# Changing a nanobody against a DUF6916 family protein

The target was a DUF6916 family protein from Sphingomonadales, possibly one domain of it.

Target sequence: MSNTECIGWSDFAGREGRAYTLQAGGDLHEVTLEHAKHLGGAIRAGGSFRLAFRGPCEPVLPQAVYRLQGEDFDGEIFLVPISRDDTGTLYEAIFN

Starting nanobody, numbered sequentially: EVQLVESGGGLVQAGGSLRLSCVASGIILEDHIIAWYRQPPGNERDWVATIHRDSPLYADSVKGRFTVSRDNAKNTLYLQMNSLEPEDTATYYCWDYENDIWGQGTLVTVSS

The predicted pose of the binder on its target:
């Protein structure tokens, strides 16, 4: 499942360390943008990129579309839980 | 240079089992977040499972049927697929999160 074309690299570039809220049904989960990596390419305006967000160890949210809200961002993103350890659960979003 | 090479795909009847392998070079798999993805014919790649150290995570669609594991001596990731269904038909890829490197893929076809 692809993320929307309205979201671009400029929405996340330089924003590692910022806190965001994920809305999962009626529940809110705090996550921190841990990595933002520009991949480049010609398909997406501004180039492809990937993000990694760190949230609590529990619960592990399933792969799905979530509403992500931050200081200057409000949008839907598709997240995949790719790792869990004692520092939290890491989620990835890829924008191709 | 980092390289991932998948193998073990093939044709199998519904209800059957296969084990896929992903052999890595240029990295030590134990230290990386490594995942299996699959791309069904005509569709986008879907996440299947991840292992980080000894902590596996699975997509809901494969929980209880698939098991990811790693052999550190062989620097090889495995995906054991049991109770296969036609919907599991796809090209399966291994992926290294840290380097954003994919293997070439191995085709699994599950016949009804």
């Amino acid at each position: 499942m692809s993320n929307t074309e309205c979201i671009g690299w400029s929405d996340f570039a330089g924003r590692e360390g910022r806190a965001y809220t994920l809305q999962a049904g009626g529940d809110l989960h705090e996550v921190t943008l841990e990595h933002a990596k520009h991949l480049g390419g010609a398909i997406r305006a501004g180039g492809s990129f990937r993000l990694a967000f760190r949230g609590p160890c529990e619960p592990v949210l399933p792969q799905a579309v979530y509403r992500l809200q931050g200081e200057d961002f409000d949008g839907e993103i598709f997240l995949v839980p790719i790792s869990r350890d004692d520092t939290g659960t890491l989620y990835e979003a890829i924008f191709n | 240079e980092v390289q991932l090479v998948e193998s073990g795909g093939g044709l199998v009847q519904a209800g059957g089992s296969l084990r896929l392998s992903c052999v890595a070079s240029g990295i030590i798999l134990e230290d990386h977040i490594i995942a299996w993805y699959r791309q069904p014919p005509g569709n986008e790649r879907d996440w299947v499972a991840t292992i980080h150290r000894d902590s596996p995570l699975y997509a809901d669609s494969v929980k209880g049927r698939f098991t990811v594991s790693r052999d550190n001596a062989k620097n090889t990731l495995y995906l054991q697929m049991n109770s296969l269904e036609p919907e599991d038909t796809a090209t399966y890829y291994c992926w290294d999160y840290e380097n954003d490197i994919w293997g070439q893929g191995t085709l699994v076809t599950v016949s009804s």

All structures and effects described here came from computation, and none was measured in the laboratory.

## Ile33→Ser and Asp100→Tyr

We began with the binder's Ile33 in CDR1, which rested against the target's Ile82 and Ser83, and Asp100 in CDR3, which lay against target Arg50. Predicted binding was sharply reduced, and the mutant had no reliable placement. Serine may have given up nonpolar contact, or tyrosine may have cost a favorable charge near the arginine.

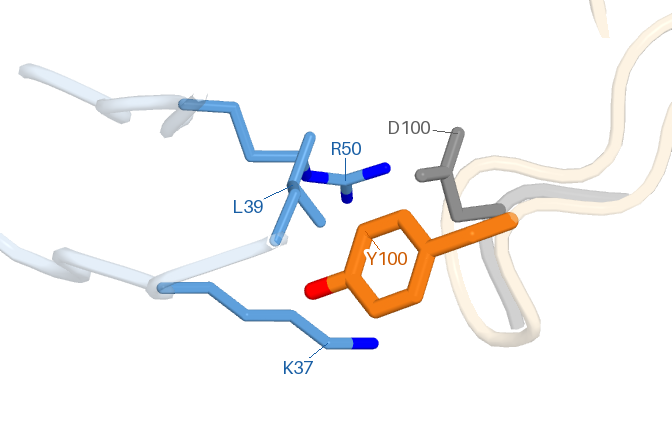
Asp100→Tyr near target Lys37, Leu39 and Arg50, with the old side chain gray, the new one orange and target residues blue. Throughout, dashed lines are the polar contacts of just the one model drawn; some don't hold up in repeat predictions, and the text doesn't count them.

## Leu29→Ile and Pro56→Ile

Neither Leu29 in the binder's CDR1 nor Pro56 in CDR2 touched the target consistently. The predicted effect was strongly negative. Contacts did not explain this, although losing proline might have loosened CDR2.

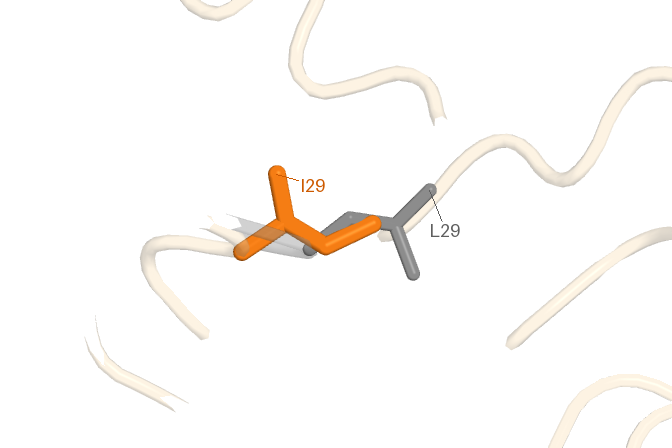
Leu29→Ile, with no target residue close enough to draw.

## Leu57→His and Trp95→Val

The binder's Leu57, in CDR2, covered target Pro81, Ile82 and Ser83, while Trp95 in CDR3 met target Glu92. Predicted binding was greatly reduced. Histidine may have been too polar for that patch, or valine too small to replace an indole ring.

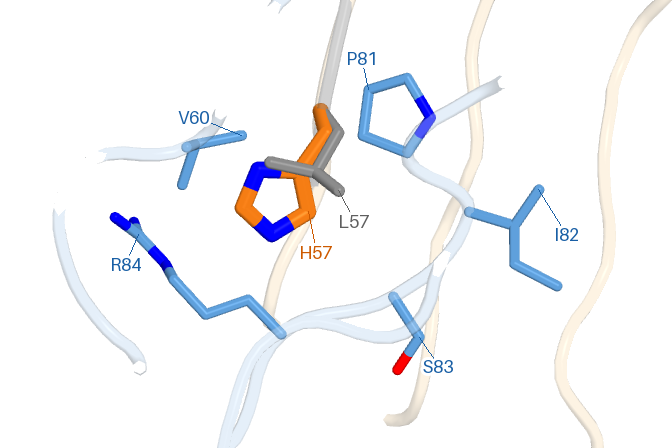
Leu57→His beside target Pro81, Ile82 and Ser83.

## Thr50→Trp and Asp100→Ser

Next came the binder's Thr50, in CDR2 against target Ile82, together with Asp100 beside the target's Arg50. This pair had a large negative predicted effect. Tryptophan plausibly crowded the target strand, though the lost charge could also have mattered.

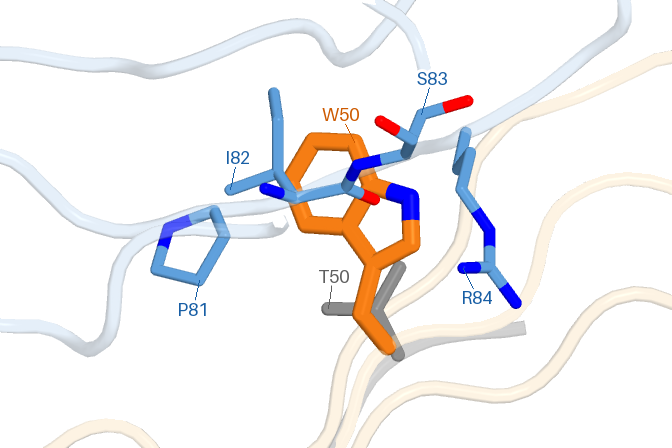
Thr50→Trp beside target Pro81, Ile82, Ser83 and Arg84.

## Ile33→Leu, Thr50→Asp and Glu98→Trp

The binder's Ile33 and Thr50 shared target Ile82, whereas Glu98 in CDR3 only grazed target Lys37 and Arg50. Predicted binding fell steeply. A carboxylate against isoleucine was one possible cause among the three changes.

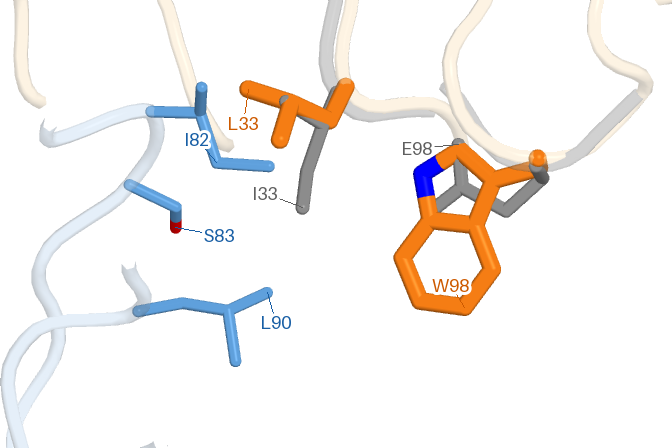
Ile33→Leu and Glu98→Trp, with target Ile82, Ser83 and Leu90.

## Thr50→Ser, Leu57→Tyr and Asn99→Thr

Here the binder's Thr50 and Leu57 both contacted target Ile82, and Asn99 in CDR3 had no lasting partner. The predicted effect was heavily negative. Tyrosine's bulk may have been hard to accommodate, but nothing isolated it.

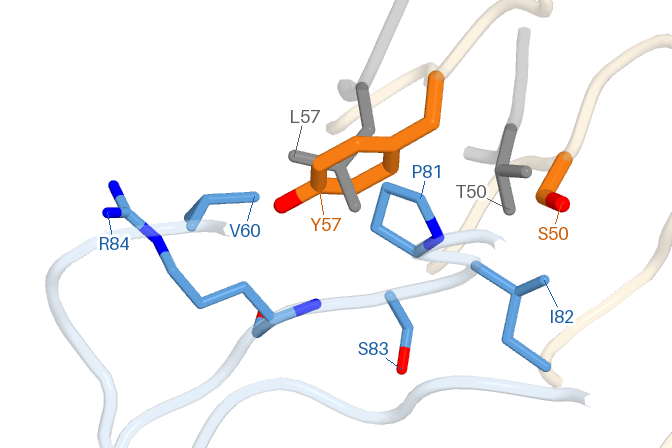
Leu57→Tyr and Thr50→Ser near target Pro81, Ile82 and Ser83.

## Leu57→Val, Tyr97→His and Asp100→Val

The binder's Tyr97, in CDR3, touched target Arg50, Ile82 and Leu90, and its backbone hydrogen-bonded to that arginine. Leu57 met target residues 81–83, and Asp100 met the arginine. Predicted binding was much reduced. Three contacting residues had changed together, so the cause remained open.

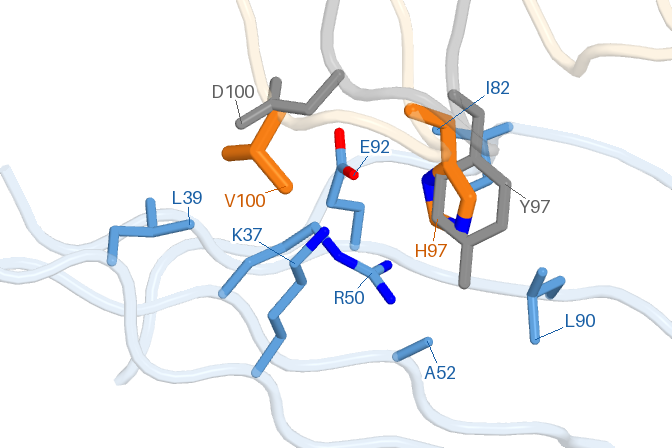
Tyr97→His and Asp100→Val near target Lys37, Arg50 and Glu92.

## Leu57→Tyr, Tyr97→Trp and Glu98→Trp

This mutant enlarged the binder's Leu57 beside target Pro81, Tyr97 against target Arg50, and Glu98 at the fringe of target Lys37. Its predicted effect was strongly negative. Three larger aromatics may have exceeded the available room. Like every mutant so far, it lacked a dependable bound model, and the starting design remained the incumbent.

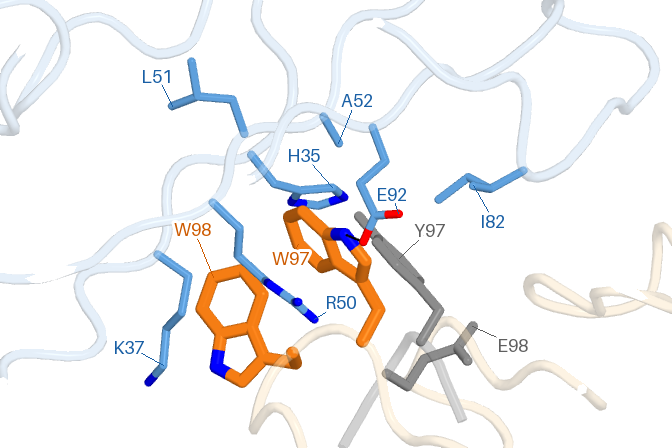
Tyr97→Trp and Glu98→Trp near target His35, Lys37 and Arg50.

## Tyr97→Phe and Asp100→Pro

Both of these binder residues leaned on target Arg50, with Tyr97 also reaching Ile82 and Leu90. Predicted binding was greatly improved, and both changes were carried forward in a new incumbent.

Phe97 kept the backbone hydrogen bond and contacted target His35, Arg50, Ala52, Leu90 and Glu92. Pro100 settled against target Lys37 and Leu39. Elsewhere, the binder's framework Tyr37 gained a hydrogen bond to target Glu92 and contact with Ile94, and binder Thr50 bonded to the backbone of target Ile82. The binder's His52 stopped packing against target Ser83, and its Ser55 lost a bond to the backbone of target Arg84.

Removing the hydroxyl may have let the ring seat differently, while proline may have stiffened CDR3 and supplied a nonpolar surface. Neither could be credited alone.

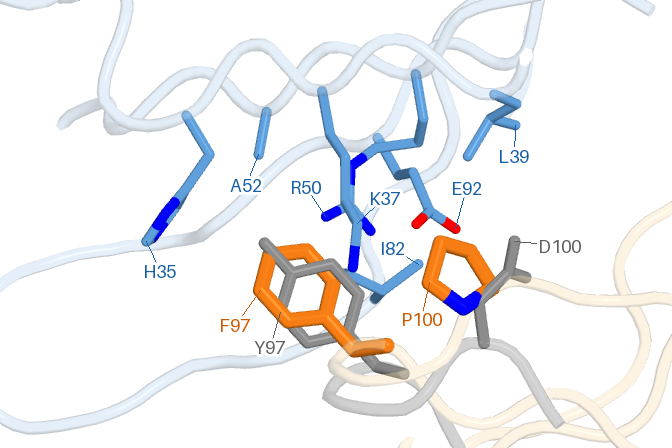
Tyr97→Phe and Asp100→Pro with target His35, Lys37, Leu39, Arg50 and Glu92.

## Ile33→Leu and Ala59→Val

In this incumbent, Ile33 touched target Ser83, and Ala59 in CDR2 merely brushed target Gln63. Predicted binding dropped sharply, leaving no trustworthy placement. Such modest contacts offered little explanation, though altered side-chain shape may have mattered.

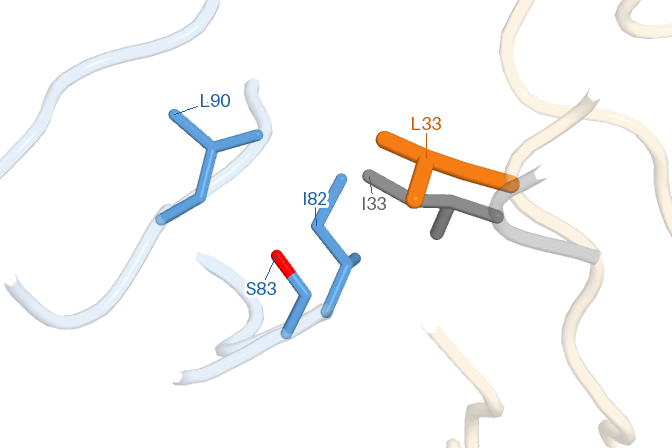
Ile33→Leu near target Ile82, Ser83 and Leu90.

## Thr50→Asn and Phe97→Tyr

The binder's Thr50 bonded to the backbone of target Ile82, and Phe97 lay among target His35, Arg50, Ala52, Leu90 and Glu92. The predicted effect was large and negative, with no settled pose. Tyrosine had been tolerated in the starting design, so suspicion fell partly on asparagine's different hydrogen-bonding geometry.

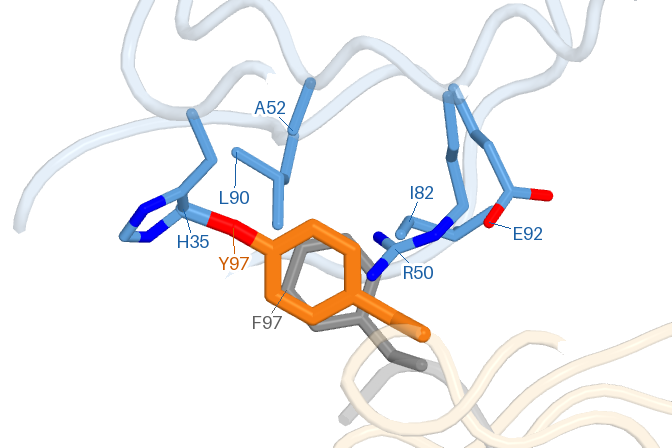
Phe97→Tyr among target His35, Arg50, Ala52 and Glu92.

## Leu57→Met, Phe97→Thr and Glu98→Ile

The binder's Leu57 now touched target Ser83, Phe97 lay against target Arg50 and its neighbors, and Glu98 bonded through its backbone to target Lys37. Predicted binding was severely reduced, and the placement became uncertain. Threonine probably could not fill the ring's space, although the other changes may have contributed.

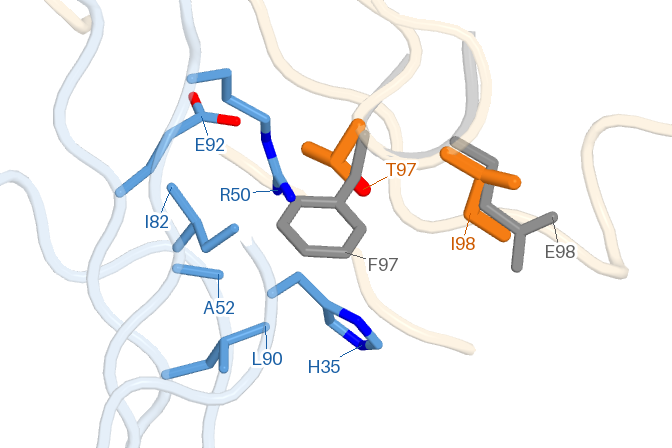
Phe97→Thr and Glu98→Ile near target His35, Arg50 and Glu92.

## Thr50→Ile and Trp95→His

Both binder residues made hydrogen bonds, Thr50 to the backbone of target Ile82 and Trp95 to target Glu92. Trp95 also covered target Ile94. A strongly negative predicted effect followed, again without a reliable model. Isoleucine lacked the hydroxyl and histidine offered less surface, and either loss could have been responsible.

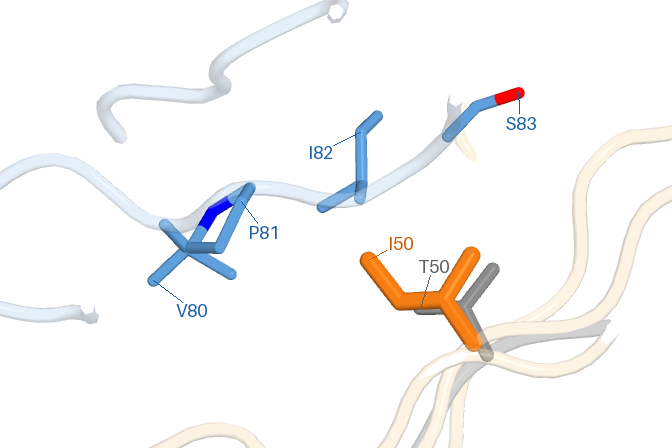
Thr50→Ile beside target Val80, Pro81, Ile82 and Ser83.

## Thr50→Ser, His52→Asp and Phe97→His

In the binder's CDR2, Thr50 bonded to the backbone of target Ile82 and His52 to target Ser83. Phe97 sat against target Arg50 and Glu92, among others. Predicted binding was improved, and this mutant became the incumbent with all three changes.

Ser50 preserved the backbone bond, and Asp52 both bonded to and packed against target Ser83. His97 retained its backbone bond to target Arg50 and added hydrogen bonds to Arg50 and Glu92, while giving up contact with His35, Ala52 and Leu90. An imidazole can donate and accept hydrogen bonds, which may suit these oppositely charged neighbors. Yet Ser50 and His97 had each appeared in a mutant that fared badly, so their value probably depended on the accompanying residues.

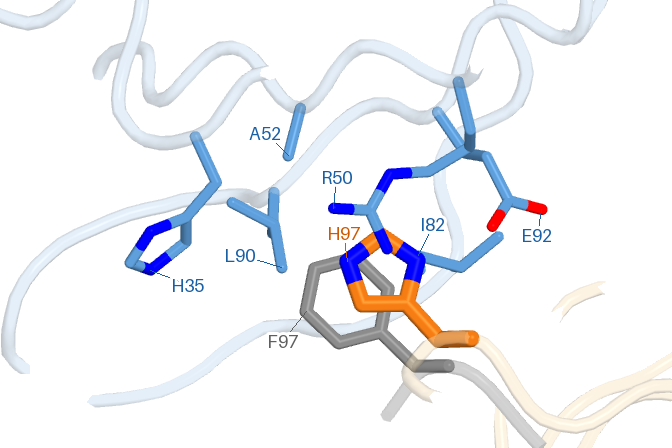
Phe97→His with target His35, Arg50, Ala52 and Glu92.

## Ser50→Arg, Glu98→Tyr and Pro100→Arg

The binder's Ser50 held the backbone of target Ile82, Glu98 bonded through its backbone to target Lys37, and Pro100 rested on target Lys37 and Leu39. Predicted binding was greatly reduced, with no credible pose. Arginine may have crowded the strand at binder position 50, or been repelled by the target's basic residues at position 100.

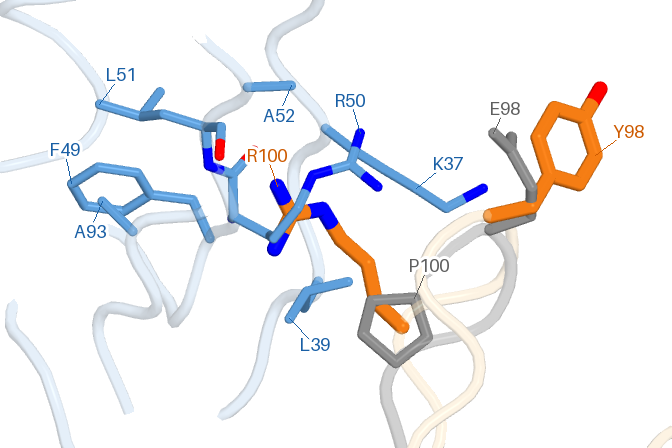
Pro100→Arg and Glu98→Tyr near target Lys37, Leu39 and Arg50.

## Ile33→Leu, Ser50→Gly and Pro100→Thr

The binder's Ile33 contacted target Ile82 and Ser83, Ser50 bonded to that isoleucine's backbone, and Pro100 met target Lys37 and Leu39. The predicted effect was strongly negative, and no dependable complex emerged. Losing the hydroxyl or proline's rigidity might have explained it, though Leu33 had also accompanied two earlier declines.

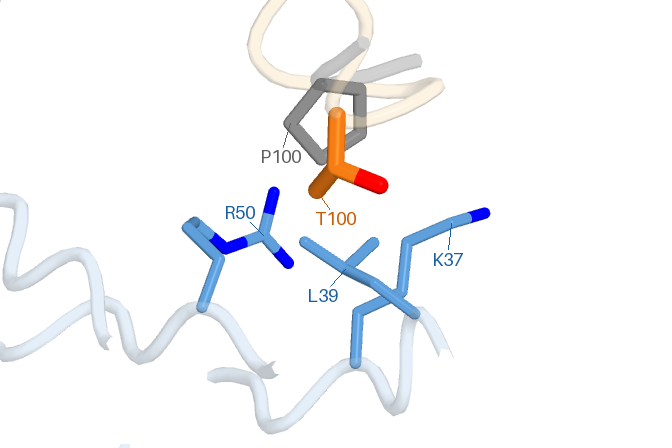
Pro100→Thr near target Lys37, Leu39 and Arg50.

## What the target wants from a binder

The best design carried Thr50→Ser, His52→Asp, Tyr97→His and Asp100→Pro. Its modelled interface was confident, and its predicted binding was far better than at the start.

Final sequence: EVQLVESGGGLVQAGGSLRLSCVASGIILEDHIIAWYRQPPGNERDWVASIDRDSPLYADSVKGRFTVSRDNAKNTLYLQMNSLEPEDTATYYCWDHENPIWGQGTLVTVSS

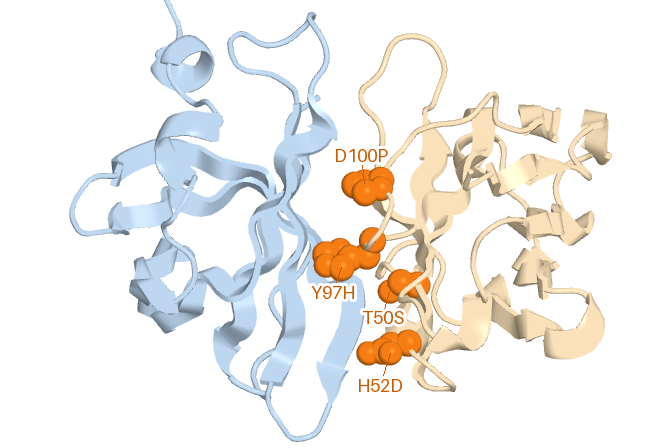
The final complex, with the target pale blue, the binder pale orange and the changed side chains as orange spheres.

Along the target's strand from Val80 to Ser83, the predictions favored a small hydroxyl side chain at binder position 50 and a hydrogen-bonding partner for Ser83 at position 52. The binder's Ile33, Leu57 and framework Trp47 supplied nonpolar contact, and Trp47's backbone also bonded to target Gln63.

Around target Arg50 and Glu92, they favored a compact ring at binder position 97, with histidine in the best combination. Proline at binder position 100 suited target Lys37 and Leu39, alongside Glu98's backbone bond to that lysine. The binder's aromatic Tyr37, Trp95 and Trp102 covered target Ile94, the first two bonding to Glu92 and the third to Asn96.

The predictions discouraged bulky, charged or hydroxyl-free residues at binder position 50, smaller ones at 95, and replacement of Ile33, Leu57, Glu98 or Pro100. Because every mutant combined changes, these preferences were inferences from combinations rather than verdicts on single residues.